Biochemist: A helical glycine, with no side chain to cover its backbone, marks this site on the target, bacterial LIV-I protein F.

The target sequence is MLEVGNLNVRFGATDILRGVQFSVPKGAIVGLIGRNGAGKTTTLRAIMGLVKANGGTLTFDGVNLAKAPSHERTSLGIGYAPEDRRLIPDMTVEENLCVPAWALKARDVQARLDKVYRIIPEAREWAPRRALQLSGGQQKLVAVGRALMTSSRLLMLDEPFEGVAPALSKRIAEVIGQMRGEGLAVILSGADLQHAGAVLDDVYRIDRGQMVA

The starting nanobody, numbered sequentially along its chain, is EVQLVESGGGVVQPGRSLRLSCAASGFTISDYSMHWVRQAPGKGLEWIGNIFKNGDTYYNPSLKSLVTISRDDSTNTLYLQMNSLRAEDTAIYYCARRKKDAYGSPTPILSYYWGKGTLVTVSS

A model of the two together, with the target as the first chain:
């Protein structure tokens, strides 16, 4: 499904990614593990077209992502939840979930929303609340749901467990495991993905922009 | 055909250590994530931990200080080292490998190859 081959990214004179290499089979849950600053976020952003690759290959089901405009990532069914999980504080949970689908002018917004509520029933319970009424961990779970609204094939979660209490981290890991039943491939990034150990199919370690054996 | 055969179970006293083995055939264990799972009498399945293709190990947080997973690629064998055994560690212990063609499957028990299990009884 996703193939990342010898990916290179440079900002000015600084090499950020230096031959990043991994693959994500269809329906697989894959971890990208490394310390802060190791290149995890830059890798996810390069896949999303938010950062330009200076070399290597990014292939998604035969499509060259390096040549596709960044807005086409969501049309390919690739969703992304960045670490900062910025919900719109004065909008309701349901409104926050729907914004990406509205921006795409999707014709099936209710069907996407129903899928999110099936996977994350807590979001249905919270649906009429404004996002500012949620805890940071609850907002992170809603941000996963928001990314799901545009991810029909691949979902990427950047630091999904960072700053999250153990009980909610366990819940987020369960939600990720349930995405397997929806046929969704998932990339998780983090320094420590122990909460997702039971659901992870494979892990890749990155350090200083390079794959570590 | 894929086969997993656990061994090394038996009766052990509390506080002792025990090493379980899982002999794999029909595939190379270093090409897959391998898991240990247990089932105590009358209880559901409990995930113990795994070892990934790259050798990294993850563990159930409640068991992390008590267990170690390793493998020997030359013998195609997975190991579970258990220390400071307690009566509540009495269970049937299984090794498991996810089926390659089951990625995205909603049926978790059918998504894995399972061994027959080996019984560990911790009794004073």
């Amino acid at each position: 499904m996703l193939e990342v081959g010898n990916l290179n990214v440079r900002f000015g004179a600084t090499d950020i990614l230096r031959g990043v290499q991994f693959s994500v089979p269809k329906g697989a849950i894959v971890g990208l593990i490394g310390r802060n600053g190791a290149g995890k976020t830059t890798t996810l952003r390069a896949i999303m077209g938010l950062v330009k690759a200076n070399g290597g290959t990014l292939t998604f089901d035969g499509v060259n992502l390096a040549k596709a405009p960044s807005h086409e990532r969501t049309s390919l069914g690739i969703g992304y939840a960045p670490e900062d999980r910025r919900l719109i504080p004065d909008m309701t949970v349901e409104e926050n979930l729907c914004v990406p689908a509205w921006a795409l002018k999707a014709r099936d917004v209710q069907a996407r929303l129903d899928k999110v509520y099936r996977i994350i029933p807590e979001a249905r319970e919270w649906a009429p609340r404004r996002a500012l009424q949620l805890s940071g961990g609850q907002q992170k779970l809603v941000a996963v749901g928001r990314a799901l609204m545009t991810s029909s094939r691949l979902l990427m979660l950047d630091e999904p467990f960072e700053g999250v209490a153990p009980a909610l981290s366990k819940r987020i890991a369960e939600v990720i495991g349930q995405m397997r039943g929806e046929g969704l491939a998932v990339i998780l990034s983090g320094a420590d993905l122990q909460h997702a150990g039971a659901v992870l199919d494979d892990v890749y370690r990155i350090d200083r922009g390079q794959m570590v054996a | 055909e894929v086969q997993l055969v656990e061994s090394g179970g038996g009766v052990v006293q509390p506080g002792r250590s025990l090493r379980l083995s899982c002999a794999a055939s029909g595939f190379t264990i270093s090409d897959y994530s391998m898991h240990w799972v247990r089932q105590a009498p009358g209880k559901g399945l409990e995930w113990i931990g795994n070892i990934f293709k790259n050798g990294d190990t993850y563990y159930n947080p409640s068991l992390k200080s008590l267990v170690t997973i390793s493998r020997d690629d030359s013998t195609n064998t997975l190991y579970l080292q258990m220390n400071s055994l307690r009566a509540e560690d009495t269970a049937i212990y299984y090794c498991a490998r996810r089926k390659k063609d089951a990625y995205g499957s909603p049926t978790p028990i059918l998504s894995y190859y399972w061994g027959k299990g080996t019984l560990v009884t911790v009794s004073s």

How do they meet?

Structural biologist: The complexes are computer models, so every structure and binding outcome is predicted rather than measured. That glycine, target Gly197, lies against binder Trp47. The binder's CDR2 loop covers the target from Leu193 to Arg205, while CDR3 reaches Arg180, Asp201 and the loop around Gly27.

Biochemist: What comes of changing binder Asn50 to Gln and Tyr103 to Leu?

Structural biologist: Predicted binding is reduced. Asn50 in CDR2 hydrogen-bonds to the target's Gly197 backbone, and Tyr103 in CDR3 rests on Pro25, Gly27, Ala28 and Asp201. The variant cannot be placed reliably, and either change could be responsible.

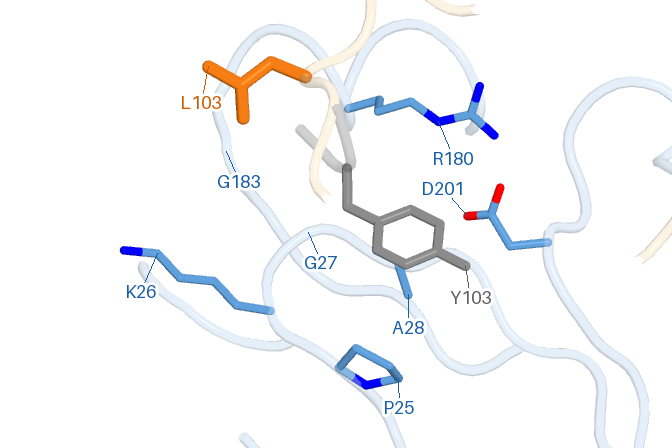
Tyr103 to Leu on the earlier pose, with the old side chain gray, the new orange, and target residues including Pro25, Gly27 and Asp201 blue. Only one of the repeated predictions is pictured each time, with dashes for its possible hydrogen bonds; the text follows the consensus of the predictions, so the two can differ.

Biochemist: And Lys53 to Arg, in CDR2?

Structural biologist: Predicted binding is improved, making this variant the incumbent, the base for further changes. Arginine keeps the salt bridge to target Asp202, packs against it and adds a hydrogen bond to Tyr204. Its broad guanidinium group probably serves both partners.

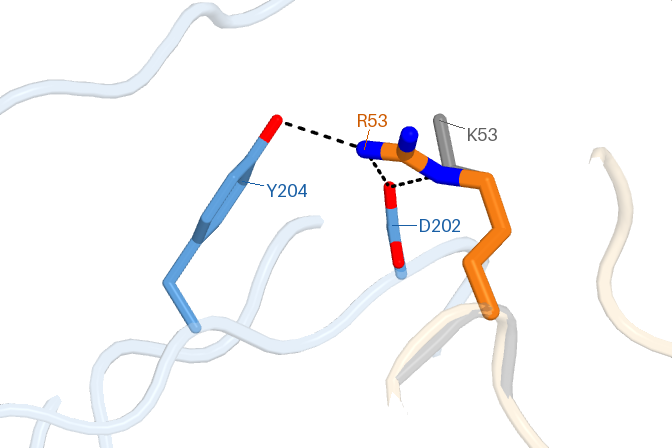
Lys53 to Arg beside target Asp202 and Tyr204.

Biochemist: What about Ser33 to Ala in CDR1, with Tyr58 to Phe in CDR2?

Structural biologist: The predicted effect is positive, and both carry forward. Position 33 still only grazes target Asp201. Phe58 gives up a hydrogen bond to the target's Leu193 backbone, keeps the ring's packing and adds Val203. This largely nonpolar patch may prefer phenylalanine, though neither change is isolated.

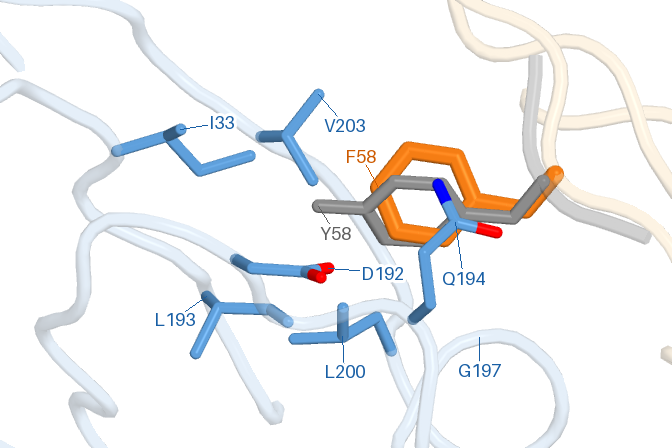
Tyr58 to Phe among target Leu193, Gln194, Gly197 and Leu200.

Biochemist: Ala33 to Tyr, with Gly104 to Ser?

Structural biologist: This is expected to be a much weaker binder, with no dependable pose. Gly104 in CDR3 makes backbone hydrogen bonds with target Gly27 and Arg180. Serine might distort that backbone, or tyrosine might crowd target Asp201.

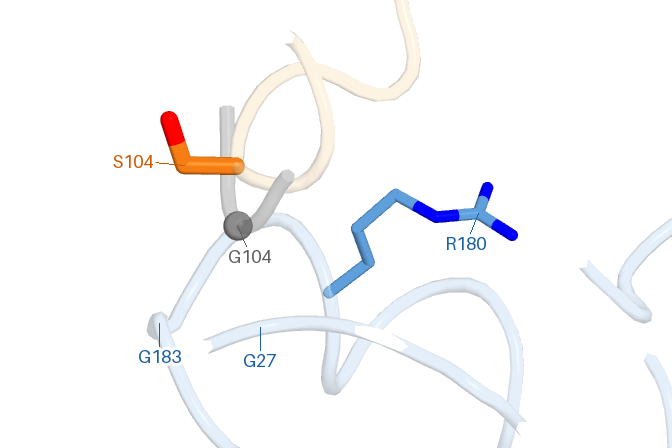
Gly104 to Ser near target Gly27 and Arg180.

Biochemist: How do Asp56 to Gly and Tyr112 to Phe fare?

Structural biologist: Predicted binding is greatly reduced. Glycine removes CDR2's salt bridge to target Arg205 and the aspartate's packing on Val203, while either ring at 112 in CDR3 just brushes Ala198. Binder Tyr103 also loses packing. The missing bridge is a plausible but unproven cause.

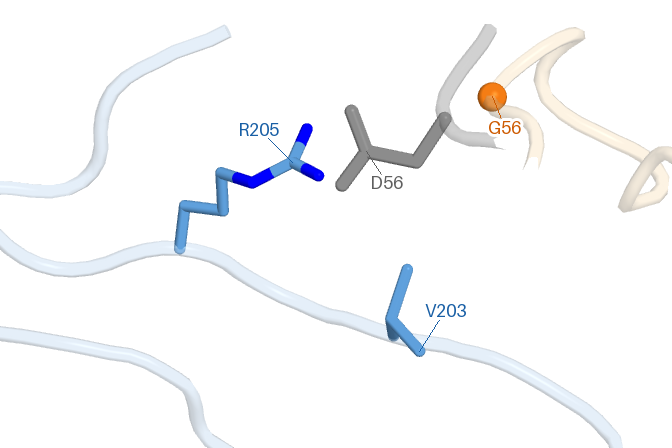
Asp56 to Gly beside target Val203 and Arg205.

Biochemist: Take Thr107 to Asp and Tyr112 to Arg, both in CDR3.

Structural biologist: That variant is expected to be a stronger binder and becomes the incumbent. Position 107 has no lasting target contact before or after, and 112 loses its faint touch on target Ala198, so contacts don't explain the gain.

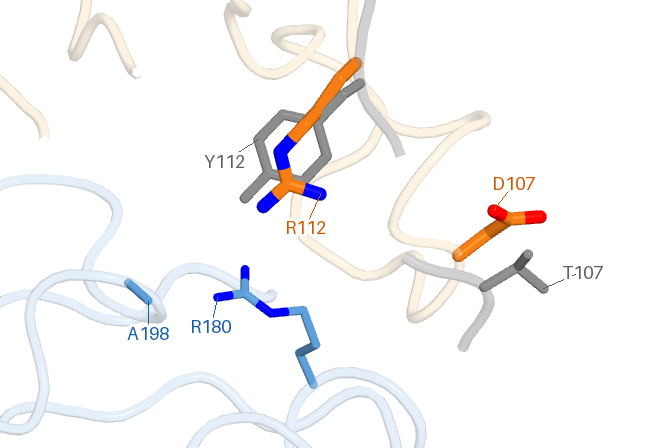
Tyr112 to Arg and Thr107 to Asp, with target Arg180 and Ala198.

Biochemist: What does Asn54 to Phe do in CDR2?

Structural biologist: Predicted binding is essentially unchanged, so the incumbent stays. Asparagine skims target Val203 and Arg205, whereas phenylalanine lies against Tyr204 and Ala213. Extra packing need not bring a net benefit.

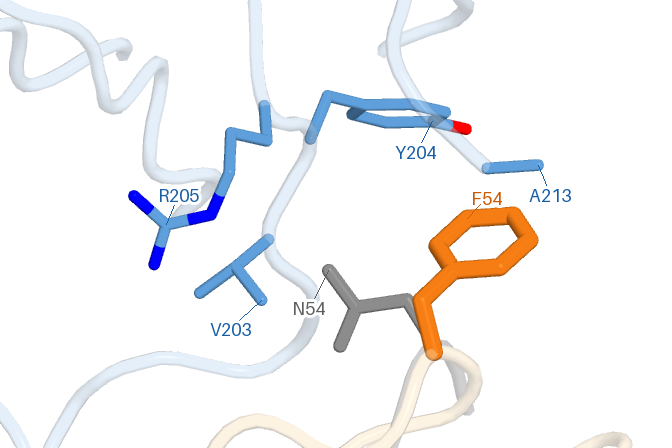
Asn54 to Phe near target Tyr204 and Ala213.

Biochemist: And Pro106 to Tyr, in CDR3?

Structural biologist: The predicted effect is negative. Proline sits against target Gly181, but tyrosine only grazes that helix, and binder Tyr103 loses its packing on target Ala28 and Asp201. Proline's rigidity may help shape the loop.

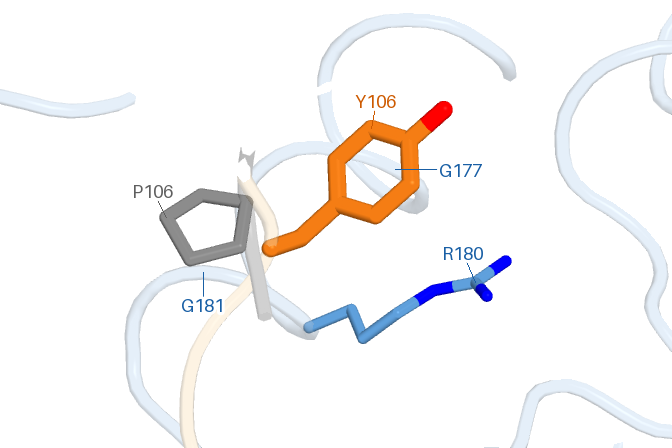
Pro106 to Tyr beside target Gly177, Arg180 and Gly181.

Biochemist: Suppose we change Tyr103 to Asp.

Structural biologist: Predicted binding is reduced. Tyrosine's packing and its backbone hydrogen bond to target Arg180 disappear, and aspartate finds no stable partner. A short acid seems poorly suited to a surface that includes target Asp201.

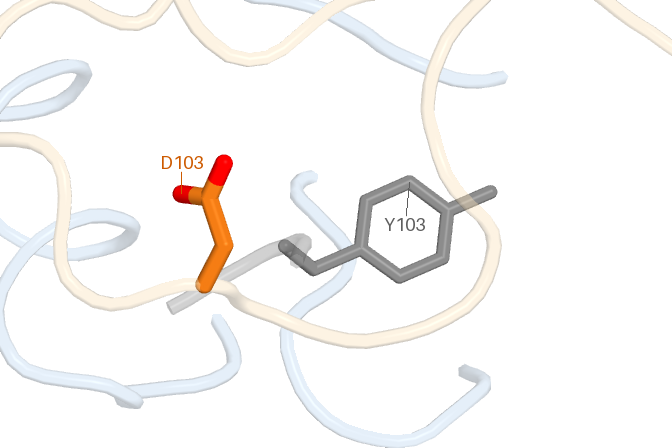
Tyr103 to Asp, with the old binder laid onto the new pose.

Biochemist: Phe52 to Leu, in CDR2?

Structural biologist: The predicted effect is strongly negative. Phenylalanine spans target Leu200 through Val203, while leucine reaches only Asp202 and Val203. This stretch apparently needs a broad, flat face as well as hydrophobicity.

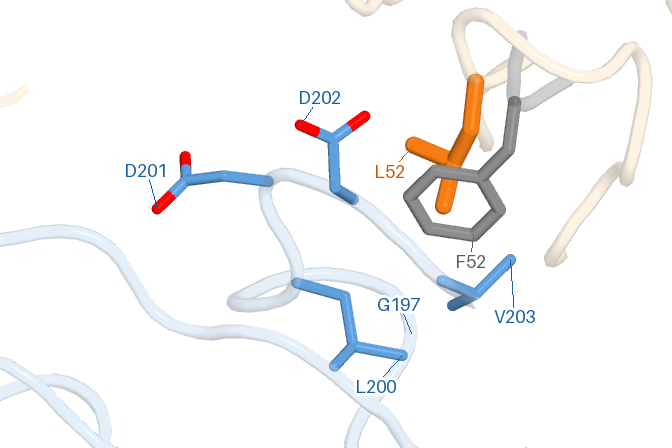
Phe52 to Leu against target Leu200 through Val203.

Biochemist: What about Asp56 to Asn with Tyr103 to Phe?

Structural biologist: A much weaker binder is expected. Neutral Asn56 loses the salt bridge to target Arg205, and Phe103 retains only the packing on Gly27. Both the charge and the hydroxyl may matter, but their shares can't be separated.

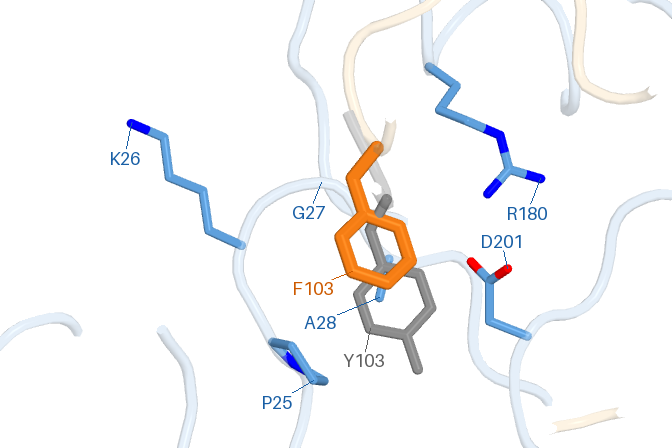
Tyr103 to Phe near target Pro25, Gly27 and Asp201.

Biochemist: And Phe58 to Met with Tyr103 to Gly?

Structural biologist: Predicted binding is reduced. Methionine covers much the same patch as phenylalanine, trading target Ile33 for Leu200. Glycine sheds all the tyrosine's packing and merely brushes target Arg180, which may be the greater cost.

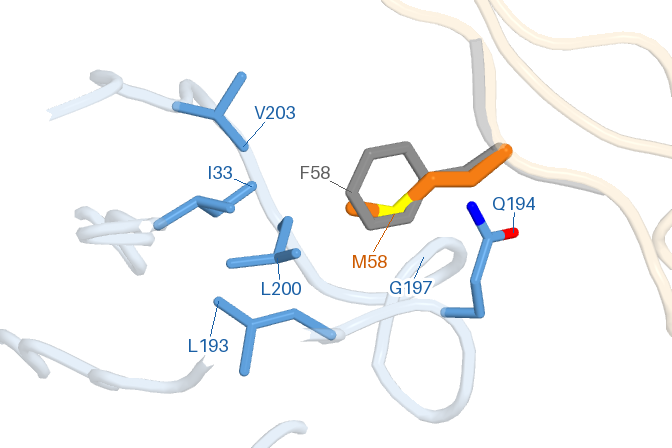
Phe58 to Met among target Ile33, Leu193 and Leu200.

Biochemist: How about Phe58 to His with Arg98 to Ser?

Structural biologist: Predicted binding is sharply reduced, and the pose is uncertain. Histidine makes position 58 more polar, while serine cannot reproduce the salt bridge from Arg98 in CDR3 to target Asp201. Either could hurt.

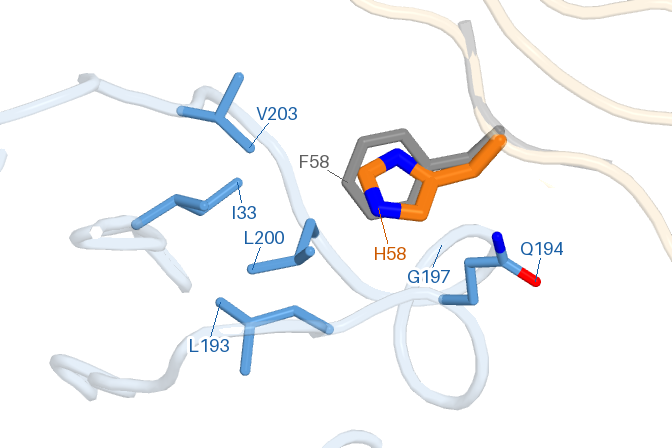
Phe58 to His on the earlier pose, near target Ile33 and Leu193.

Biochemist: Phe58 to Pro, together with Ser105 to Lys?

Structural biologist: The predicted effect is strongly negative, again without a trustworthy pose. Proline removes the aromatic ring and constrains the backbone. Ser105 in CDR3 lightly touches target Arg180, which might repel a lysine.

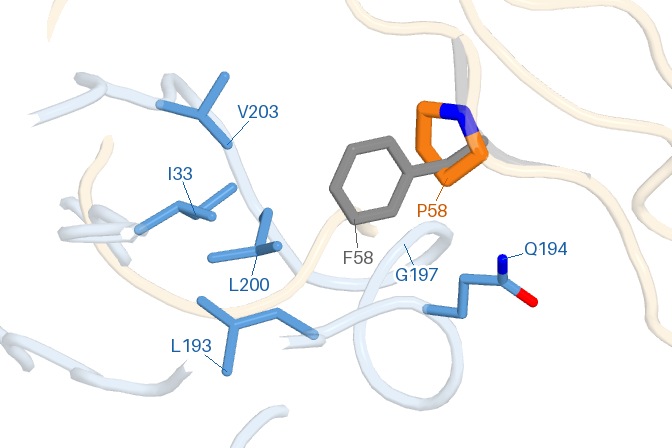
Phe58 to Pro on the earlier pose, near target Leu193 and Gly197.

Biochemist: What follows from Ser111 to Gly and Arg112 to Asp?

Structural biologist: This is expected to be a weaker binder. Neither CDR3 position holds the target before or after, yet binder Tyr103 loses packing on target Pro25 and Gly27, and binder Arg98 shifts its packing from Arg180 to Asp201. The effect may be indirect.

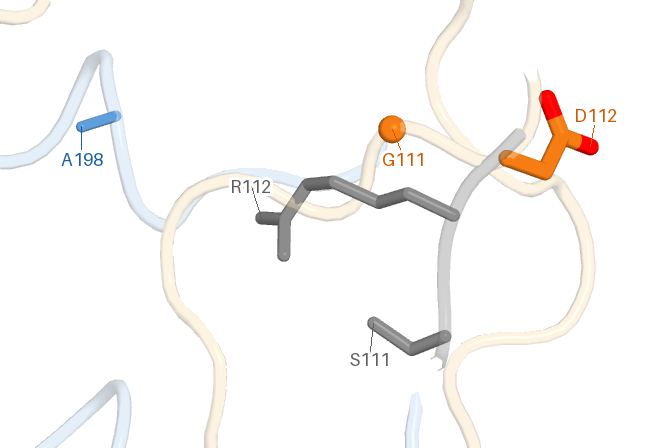
Arg112 to Asp and Ser111 to Gly, with target Ala198.

Biochemist: And Phe58 to Arg alone?

Structural biologist: Predicted binding is greatly reduced. No reliable pose emerges, but the ring's seat against target Ile33, Leu193, Gln194 and Gly197 probably accommodates a long, charged side chain poorly.

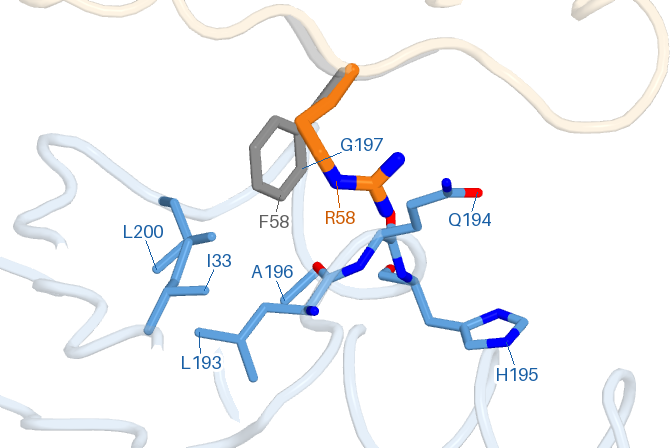
Phe58 to Arg on the earlier pose, near target Ile33, Leu193 and Gln194.

Biochemist: Asn50 to Leu, with Pro106 to Arg?

Structural biologist: A far weaker binder is expected. Leucine's side chain cannot hydrogen-bond to the target's Gly197 backbone, while arginine still packs against Gly181. The lost bond is a suspect, as is a looser CDR3.

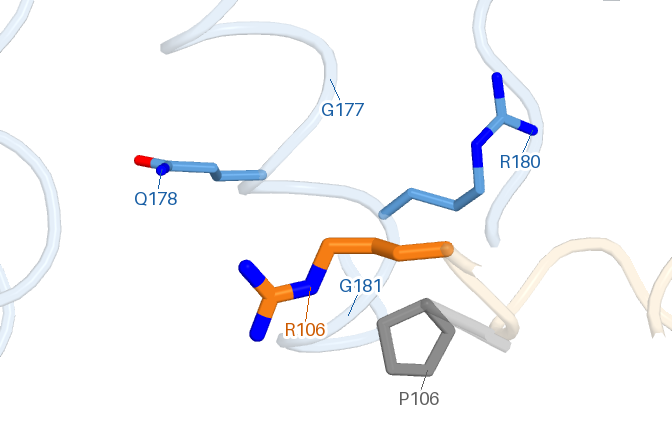
Pro106 to Arg beside target Arg180 and Gly181.

Biochemist: What about Ser105 to Asp?

Structural biologist: The predicted effect is negative. Like serine, aspartate only skims target Arg180, forming no salt bridge. Binder Arg98 stops packing against that arginine, which may account for the drop.

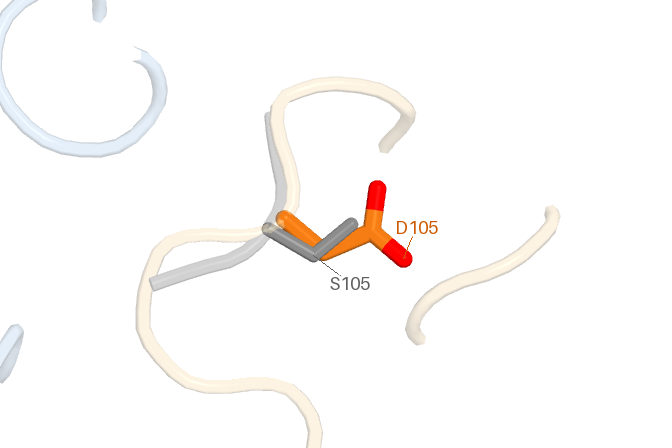
Ser105 to Asp in the binder.

Biochemist: Which design comes out best, and what does this target want?

Structural biologist: The incumbent carrying Ser33 to Ala, Lys53 to Arg, Tyr58 to Phe, Thr107 to Asp and Tyr112 to Arg is best, with predicted binding greatly improved over the start.

Its sequence is EVQLVESGGGVVQPGRSLRLSCAASGFTISDYAMHWVRQAPGKGLEWIGNIFRNGDTFYNPSLKSLVTISRDDSTNTLYLQMNSLRAEDTAIYYCARRKKDAYGSPDPILSRYWGKGTLVTVSS

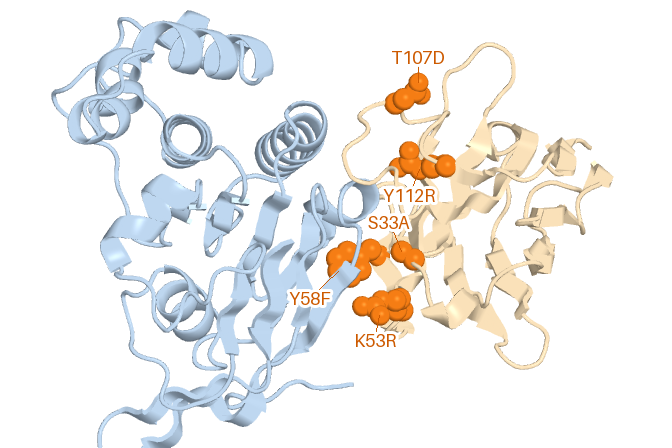
The final complex, with target pale blue, binder pale orange and changed side chains as orange spheres.

The predictions favor aromatic rings on the binder: Phe52 across target Leu200 to Val203, Phe58 against Ile33 and Leu193, and Tyr103 on the Gly27 loop. They also favor matched charges, with binder Arg53, Asp56 and Arg98 facing target Asp202, Arg205 and Asp201 respectively. Keeping binder Asn50, Gly104 and Pro106 against the target's glycines looks sensible, though the evidence for positions 50, 98 and 104 comes only from paired changes.

They disfavor leucine at 52, arginine at 58, and aspartate at 103 or 105, and both variants that remove the charge at 56 fare much worse. Even CDR3 positions without steady target contacts deserve care, since changes there move predicted binding in both directions.